The target was the divalent-cation tolerance protein CutA from core chlorophytes.

Target sequence: MATAAAAAGSSGGGATDTGILVVYVTAPSADVAGSLAAALVDRQLAACVNILPGVTSVYSWKGKVEKDSEVLMMIKTQAHLLERLTAQVKALHPYDEPEVIALPVVGGSASYMAWLRDSTAAADRE

Starting nanobody, numbered sequentially rather than by an antibody scheme: QVQLQESGGGLVQAGGSLRLSCAASGNDFSSYSMGWYRQAPGKEREFVASITSRGGTLYADSVKGRFTISRDNAKNTVYLQMNSLKPEDTAVYYCAVLSPGGRRSSSYIDYWGQGTQVTVSS

The predicted pose of the binder on its target:
Amino acid sequence: MATAAAAAGSSGGGATDTGILVVYVTAPSADVAGSLAAALVDRQLAACVNILPGVTSVYSWKGKVEKDSEVLMMIKTQAHLLERLTAQVKALHPYDEPEVIALPVVGGSASYMAWLRDSTAAADRE
Amino acid sequence: QVQLQESGGGLVQAGGSLRLSCAASGNDFSSYSMGWYRQAPGKEREFVASITSRGGTLYADSVKGRFTISRDNAKNTVYLQMNSLKPEDTAVYYCAVLSPGGRRSSSYIDYWGQGTQVTVSS
């Protein structure tokens, strides 16, 4: 029911701050990504996690170009939860230095954004 | 250089419990993430649980709420407490050292144990 009013709020001309982020995290397998995603959603640190298979990660490591098969986690959350989400990912992720980077959401469906905020509401009370 | 030895497997009736242990040799146990995997006959190894050096845990959906992974860094040992066992849990269970600094999926698992058989009868 938070449809028309939320949509009007998201259309601000001078500010595109929805307070929402997409956070990317790579993982070594779908099993690990699925378990991590469930942990984040269960703690209400994320509203939704899409898991995209078939990712080839290319990077330099100790002077060599490496190529790895991974999956990509696309995490939707509120901006003020980023530090807590990042800490939780680092605590649970089997990599010592997992990739955690965020992009701002500049707008979207008002009903979806309202749902996202509601789905992470318990984490707000901390 | 790391050697892993699992123990605690065996035959148990459905609904029962087992506790698996994995003793690790070598230095730096406290700095590694550790995991349990399992392989049923004719199937690929599948993830069961992991525990990071800081104690964070992840579980496969099929075992969440029934299995608990833990570690004792003073004894260089990781444990898997398995409760409410089902015939579907029948498999060889493997302990694994997870790569401490790798972003490489092919090097994600550095070392495997030899495995311990768990058989759950109905």
């Amino acid at each position: 029911m938070a449809t028309a009013a939320a949509a009007a709020g998201s259309s601000g001309g001078g500010a595109t701050d929805t307070g929402i982020l997409v956070v990317y995290v790579t993982a070594p397998s779908a099993d690990v990504a699925g378990s991590l995603a469930a942990a984040l959603v269960d703690r209400q640190l994320a509203a939704c996690v899409n898991i995209l298979p078939g990712v080839t990660s290319v990077y330099s490591w100790k002077g060599k170009v490496e190529k790895d098969s991974e999956v990509l986690m696309m995490i939707k959350t509120q901006a003020h939860l980023l530090e807590r989400l990042t800490a939780q990912v680092k605590a649970l992720h089997p990599y010592d230095e997992p990739e955690v980077i965020a992009l701002p959401v500049v707008g979207g469906s008002a009903s979806y954004m309202a749902w996202l905020r509601d789905s992470t509401a318990a984490a707000d009370r901390e | 250089q790391v050697q892993l030895q699992e123990s605690g497997g065996g035959l148990v009736q459905a609904g029962g419990s087992l506790r698996l242990s994995c003793a690790a040799s070598g230095n730096d146990f406290s700095s590694y993430s550790m995991g349990w995997y399992r392989q049923a006959p004719g199937k690929e190894r599948e993830f069961v649980a992991s525990i990071t050096s800081r104690g964070g845990t992840l579980y496969a959906d099929s075992v969440k709420g029934r299995f608990t992974i833990s570690r004792d860094n003073a004894k260089n040992t990781v444990y898997l407490q398995m409760n409410s066992l089902k015939p579907e849990d029948t498999a060889v269970y493997y302990c694994a050292v997870l790569s401490p600094g790798g972003r490489r999926s092919s090097s994600y698992i550095d070392y495997w144990g030899q495995g311990t058989q768990v058989t759950v009868s109905s």

All structures and effects on binding described here were computed, and none was measured in an experiment.

The first design carried R103G, in the nanobody's CDR3, and predicted binding was unchanged. The arginine had only grazed target E97, and the glycine lay just as loosely against target Y95 and D96. In this pose the long, charged side chain apparently contributed little.

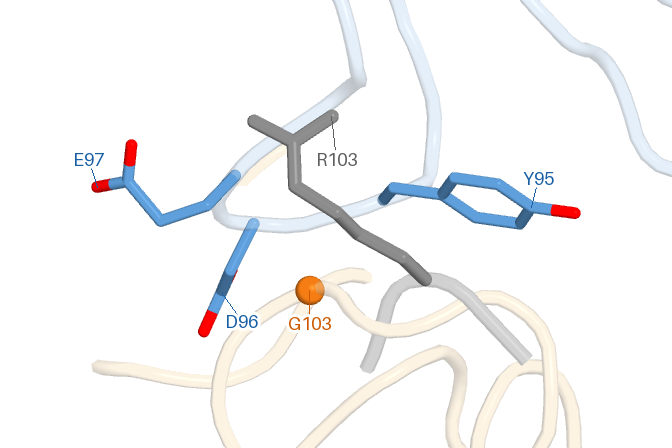
R103G near target Y95, D96 and E97, with the old binder laid onto the new pose; the old side chain is gray, the new one orange and the target blue. Throughout, dashed lines are the polar contacts of just the one model drawn; the text follows the consensus of the predictions, so the two can differ.

The neighboring substitution R104K ranked level with the starting design. Arginine and lysine each made slight contact with target Y59. Both are long, flexible and positively charged, which probably made them interchangeable here.

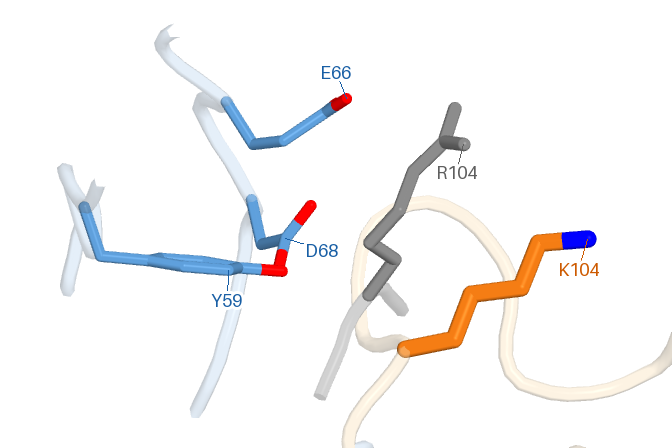
R104K with target Y59, E66 and D68.

With R54F, in CDR2, predicted affinity was lower. The arginine had donated a hydrogen bond to the backbone of target K90, and the variant could not be placed reliably on the target. A phenylalanine side chain has no donor, so loss of that bond was a plausible cause.

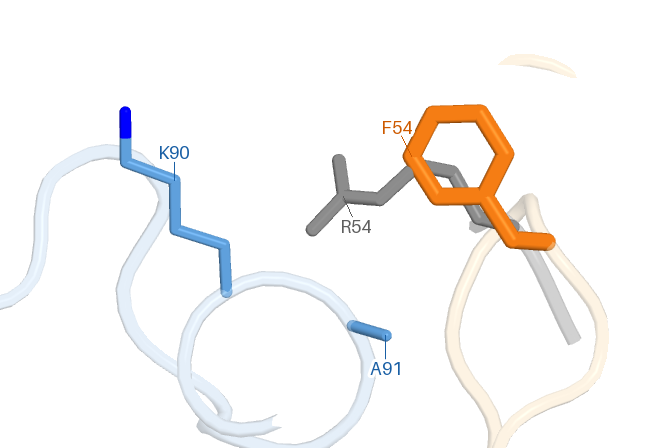
R54F with target K90 and A91.

Y59V, also in the binder's CDR2, improved predicted binding and became the running best. Tyrosine and valine made the same hydrogen bond to S35 in a target helix, using their backbone, so the bond did not require the aromatic ring. Elsewhere, binder Y108 gained contact with target Y95. The smaller residue may have let the nanobody settle differently, but the local contacts did not explain the gain.

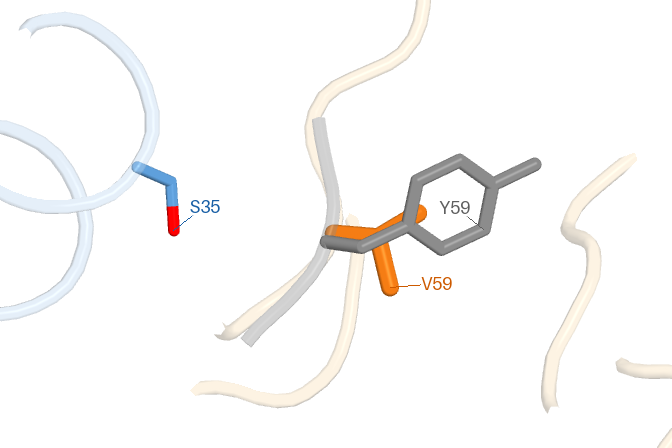
Binder substitution Y59V with target S35.

Adding L98F, in CDR3, to the running best left predicted affinity about the same, and it was not kept. Either hydrophobic side chain could rest against the ring of target P94. The backbone of binder R104 gained a hydrogen bond to target Y59 while binder Y108 lost contact with P94, changes that may have offset each other.

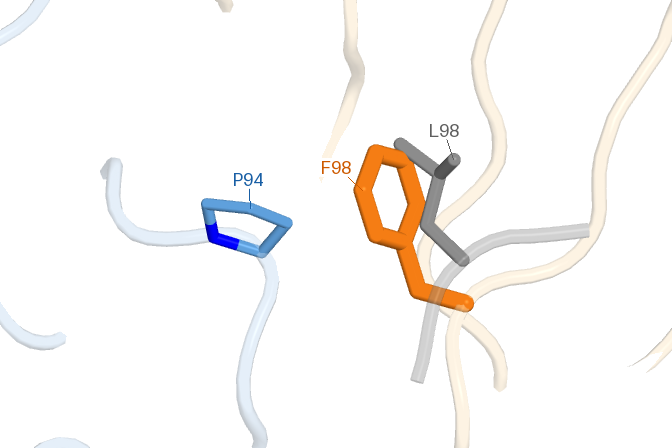
L98F with target P94.

The design T52V+V59Y+S106R ranked lower than the running best. In CDR2, T52 had hydrogen-bonded to the backbone of target A91 and nestled against L92, whereas valine, similar in size but lacking the hydroxyl, only brushed that stretch. In CDR3, arginine lost the hydrogen bond from S106 to target D68, despite its complementary charge. Binder R103 also left target W61. The restored tyrosine kept the bond to target S35 but reversed the earlier favorable substitution, so any of the three could have contributed.

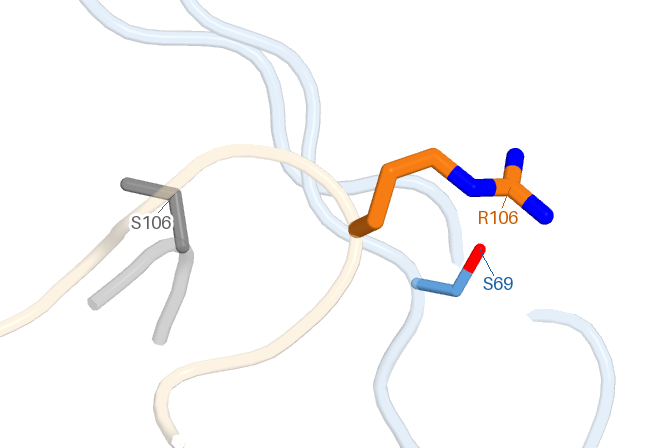
S106R with target S69, the old binder laid onto the new pose.

Predicted binding was greatly reduced by T52W+T57L+Y108W, and no dependable binding mode emerged. T57, in CDR2, had been only marginally in touch with target L92. The other substitutions put bulky tryptophans in place of T52, with its bond to target A91, and of CDR3 residue Y108, which had lain against target P28, P94 and Y95. Crowding at either site was possible, though neither was isolated.

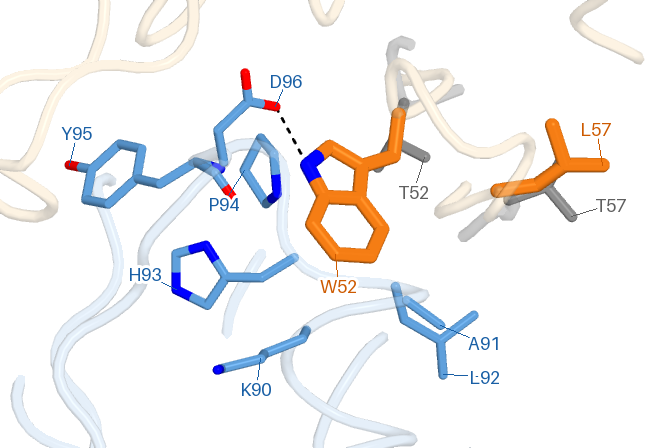
T52W and T57L beside the target stretch from K90 to D96.

S33D+R104Y+S106G ranked far lower, and its position on the target was uncertain. S33, in CDR1, had skimmed target P94, R104 had leaned on target Y59, and S106 had bonded to target D68. Together the substitutions removed a hydroxyl and a positive charge and added a negative charge. That probably suited this acidic surface poorly, but their separate effects were unknown.

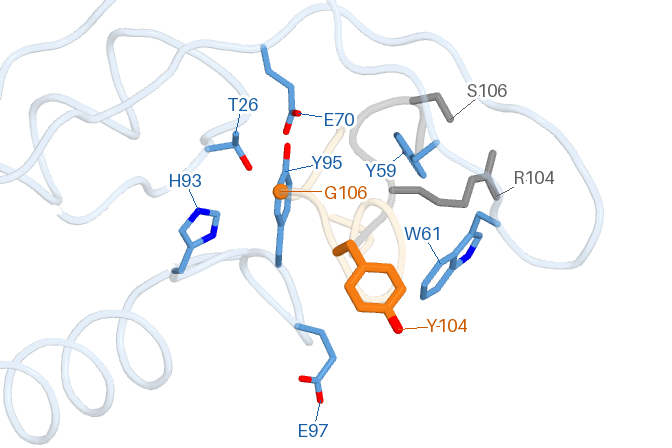
R104Y and S106G among target residues including Y59, W61, E70 and Y95, the variant laid onto the earlier design's pose.

For S33P alone, predicted affinity was lower than for the running best. Proline sat more closely against target P94 than serine had, so the contacts did not account for the decline. Proline also restricts the backbone, which may have been a cost in this setting.

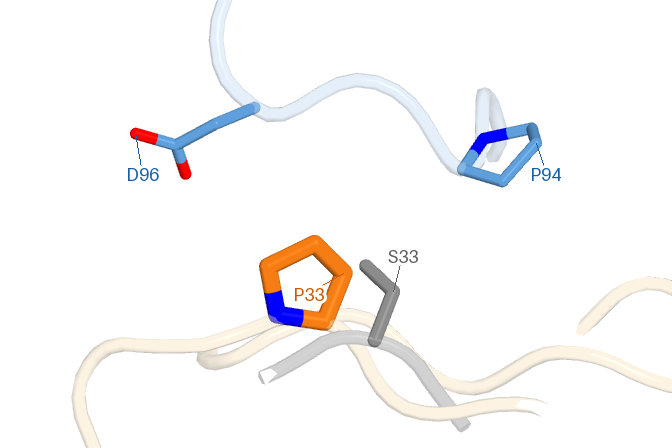
S33P with target P94 and D96.

G102L, in CDR3, reduced predicted binding. The glycine backbone had hydrogen-bonded to target D96, including to its main chain, while leucine made no lasting contact. Binder R103 gained salt bridges to target E70 and E99 but left W61, and binder Y108 left target P94. The added side chain probably rearranged the loop, at a cost the new salt bridges did not repay.

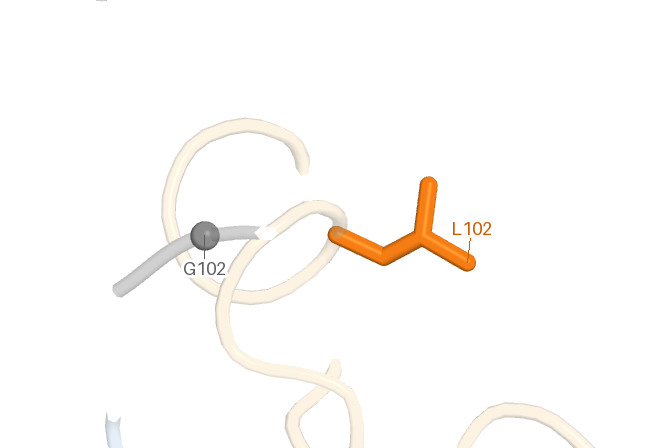
G102L, with the old binder laid onto the new pose and no target residue near enough to draw.

The combination T57Y+V59I+Y108P ranked below the running best. Tyrosine at binder position 57 remained at the fringe of target L92, and isoleucine at 59 lost the backbone bond to target S35. Proline at 108 gave up the tyrosine's contacts with target P28, P94 and Y95. Either loss could have explained the result.

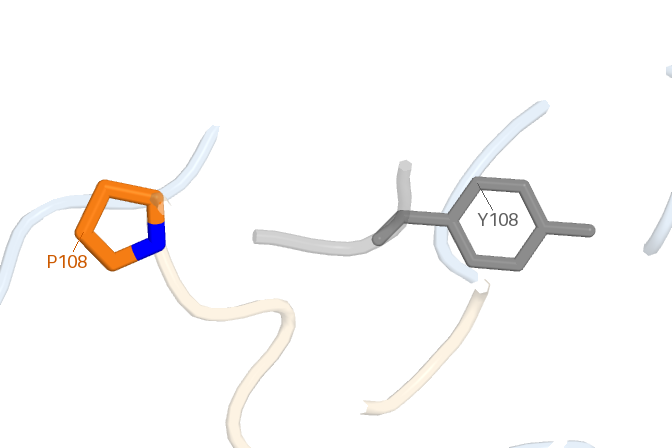
Y108P, with the old binder laid onto the new pose and no target residue within drawing range.

Predicted affinity was much lower with R104V, which yielded no trustworthy model of the complex. The arginine had rested against target Y59. Since lysine had been tolerated and short, neutral valine was not, this position seemed to need length, positive charge or both.

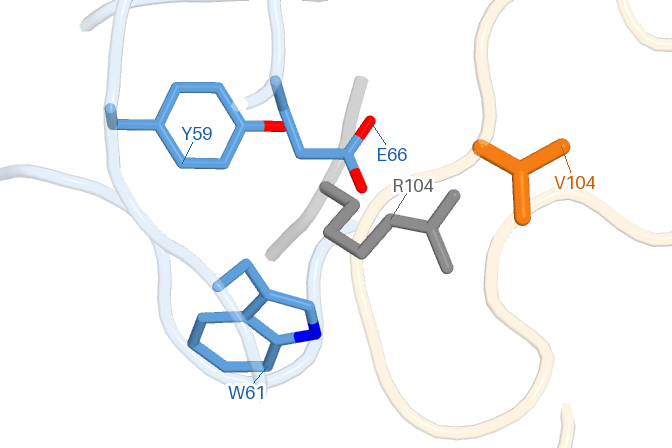
R104V with target Y59, W61 and E66, the variant laid onto the earlier design's pose.

S33P+L98F+S105G ranked far higher and became the running best. P33 now met target D96, and F98 stayed against target P94. In CDR3, the backbone hydrogen bond at position 105 switched from target Y59 to Y95, while the backbone of binder R104 took up Y59. Binder G101 gained a main-chain bond with target E97, and binder R103 formed a salt bridge with target E66. In exchange, binder F47 lost contact with target D31, and binder L58 with target L92.

Individually, S33P had ranked lower and L98F had made no clear difference. Glycine's flexibility may have let CDR3 fit more closely, but S105G was never tried alone, so the gain could be credited only to the combination.

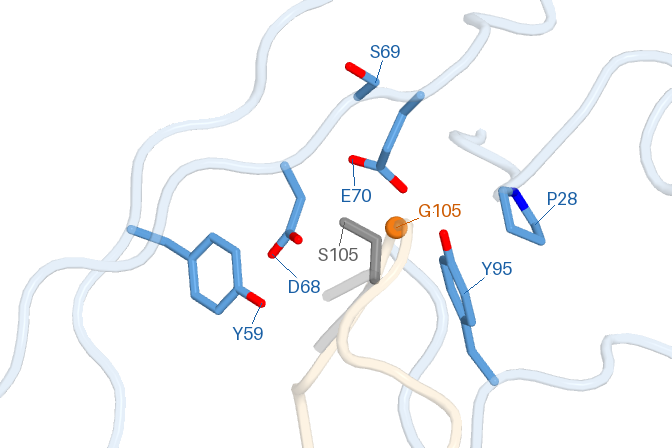
S105G among target residues including Y59, D68 and Y95.

On this new running best, T52Y sharply reduced predicted binding and left the pose unresolved. It removed the threonine that bonded to the backbone of target A91 and touched L92. Designs with valine or tryptophan here had also ranked lower, suggesting that the site called for both small size and a well-placed hydroxyl.

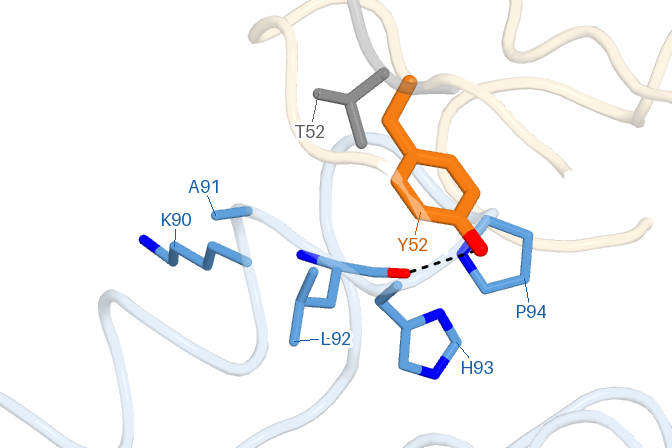
T52Y beside target residues K90 to P94.

With S99G+G102S+S107A, all in CDR3, predicted affinity was far lower, and the model found no convincing placement. S99 had made only glancing contact with target D96, as had G102 with target Y59, W61 and E97. S107 had hydrogen-bonded to target D68 through both backbone and side chain, and alanine lacks the hydroxyl for the latter. That loss or an altered loop shape could have been responsible.

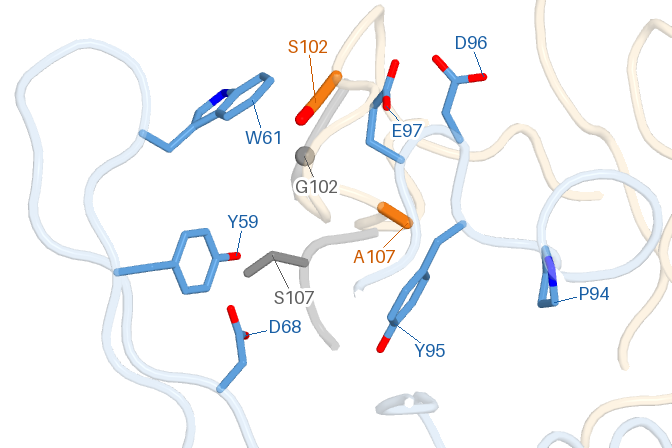
S107A and G102S with target residues including Y59, W61, D68 and D96, the variant laid onto the earlier design's pose.

The best design overall carried S33P+Y59V+L98F+S105G. It ranked far higher than the start, with a moderately confident predicted interface.

Final sequence: QVQLQESGGGLVQAGGSLRLSCAASGNDFSSYPMGWYRQAPGKEREFVASITSRGGTLVADSVKGRFTISRDNAKNTVYLQMNSLKPEDTAVYYCAVFSPGGRRGSSYIDYWGQGTQVTVSS

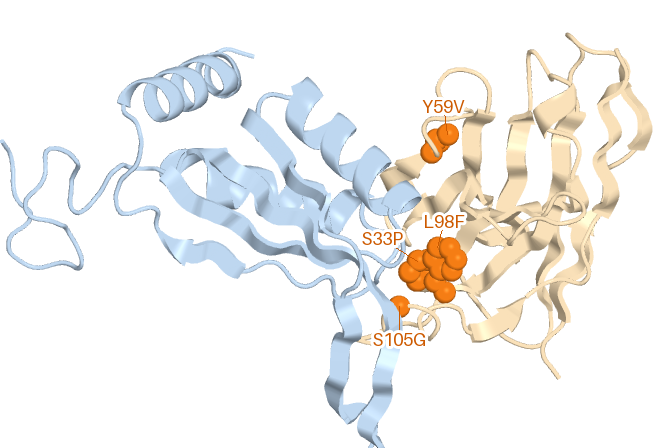
The final complex, with the target pale blue, the binder pale orange and the side chains that differ from the start as orange spheres.

Against the target's helices, the predictions favored a small hydroxyl-bearing residue at binder position 52, a hydrogen-bond donor at 54, and valine at 59, whose backbone bonded to target S35. Around target P94, they accepted leucine or phenylalanine at binder position 98 and retained tyrosine at 108. Along the target's acidic strands and loop, the favored CDR3 offered backbone hydrogen bonds from G101 and G105, serines at 106 and 107 for target D68, and arginines at 103 and 104 for target E66 and E99. Of those arginines, only R104 proved sensitive when replaced in earlier designs.

The predictions disfavored bulk at binder position 52, replacing G102, a short hydrophobic residue at 104, and combinations that removed the hydroxyls facing target D68. They favored proline at 33 only in the company of F98 and G105.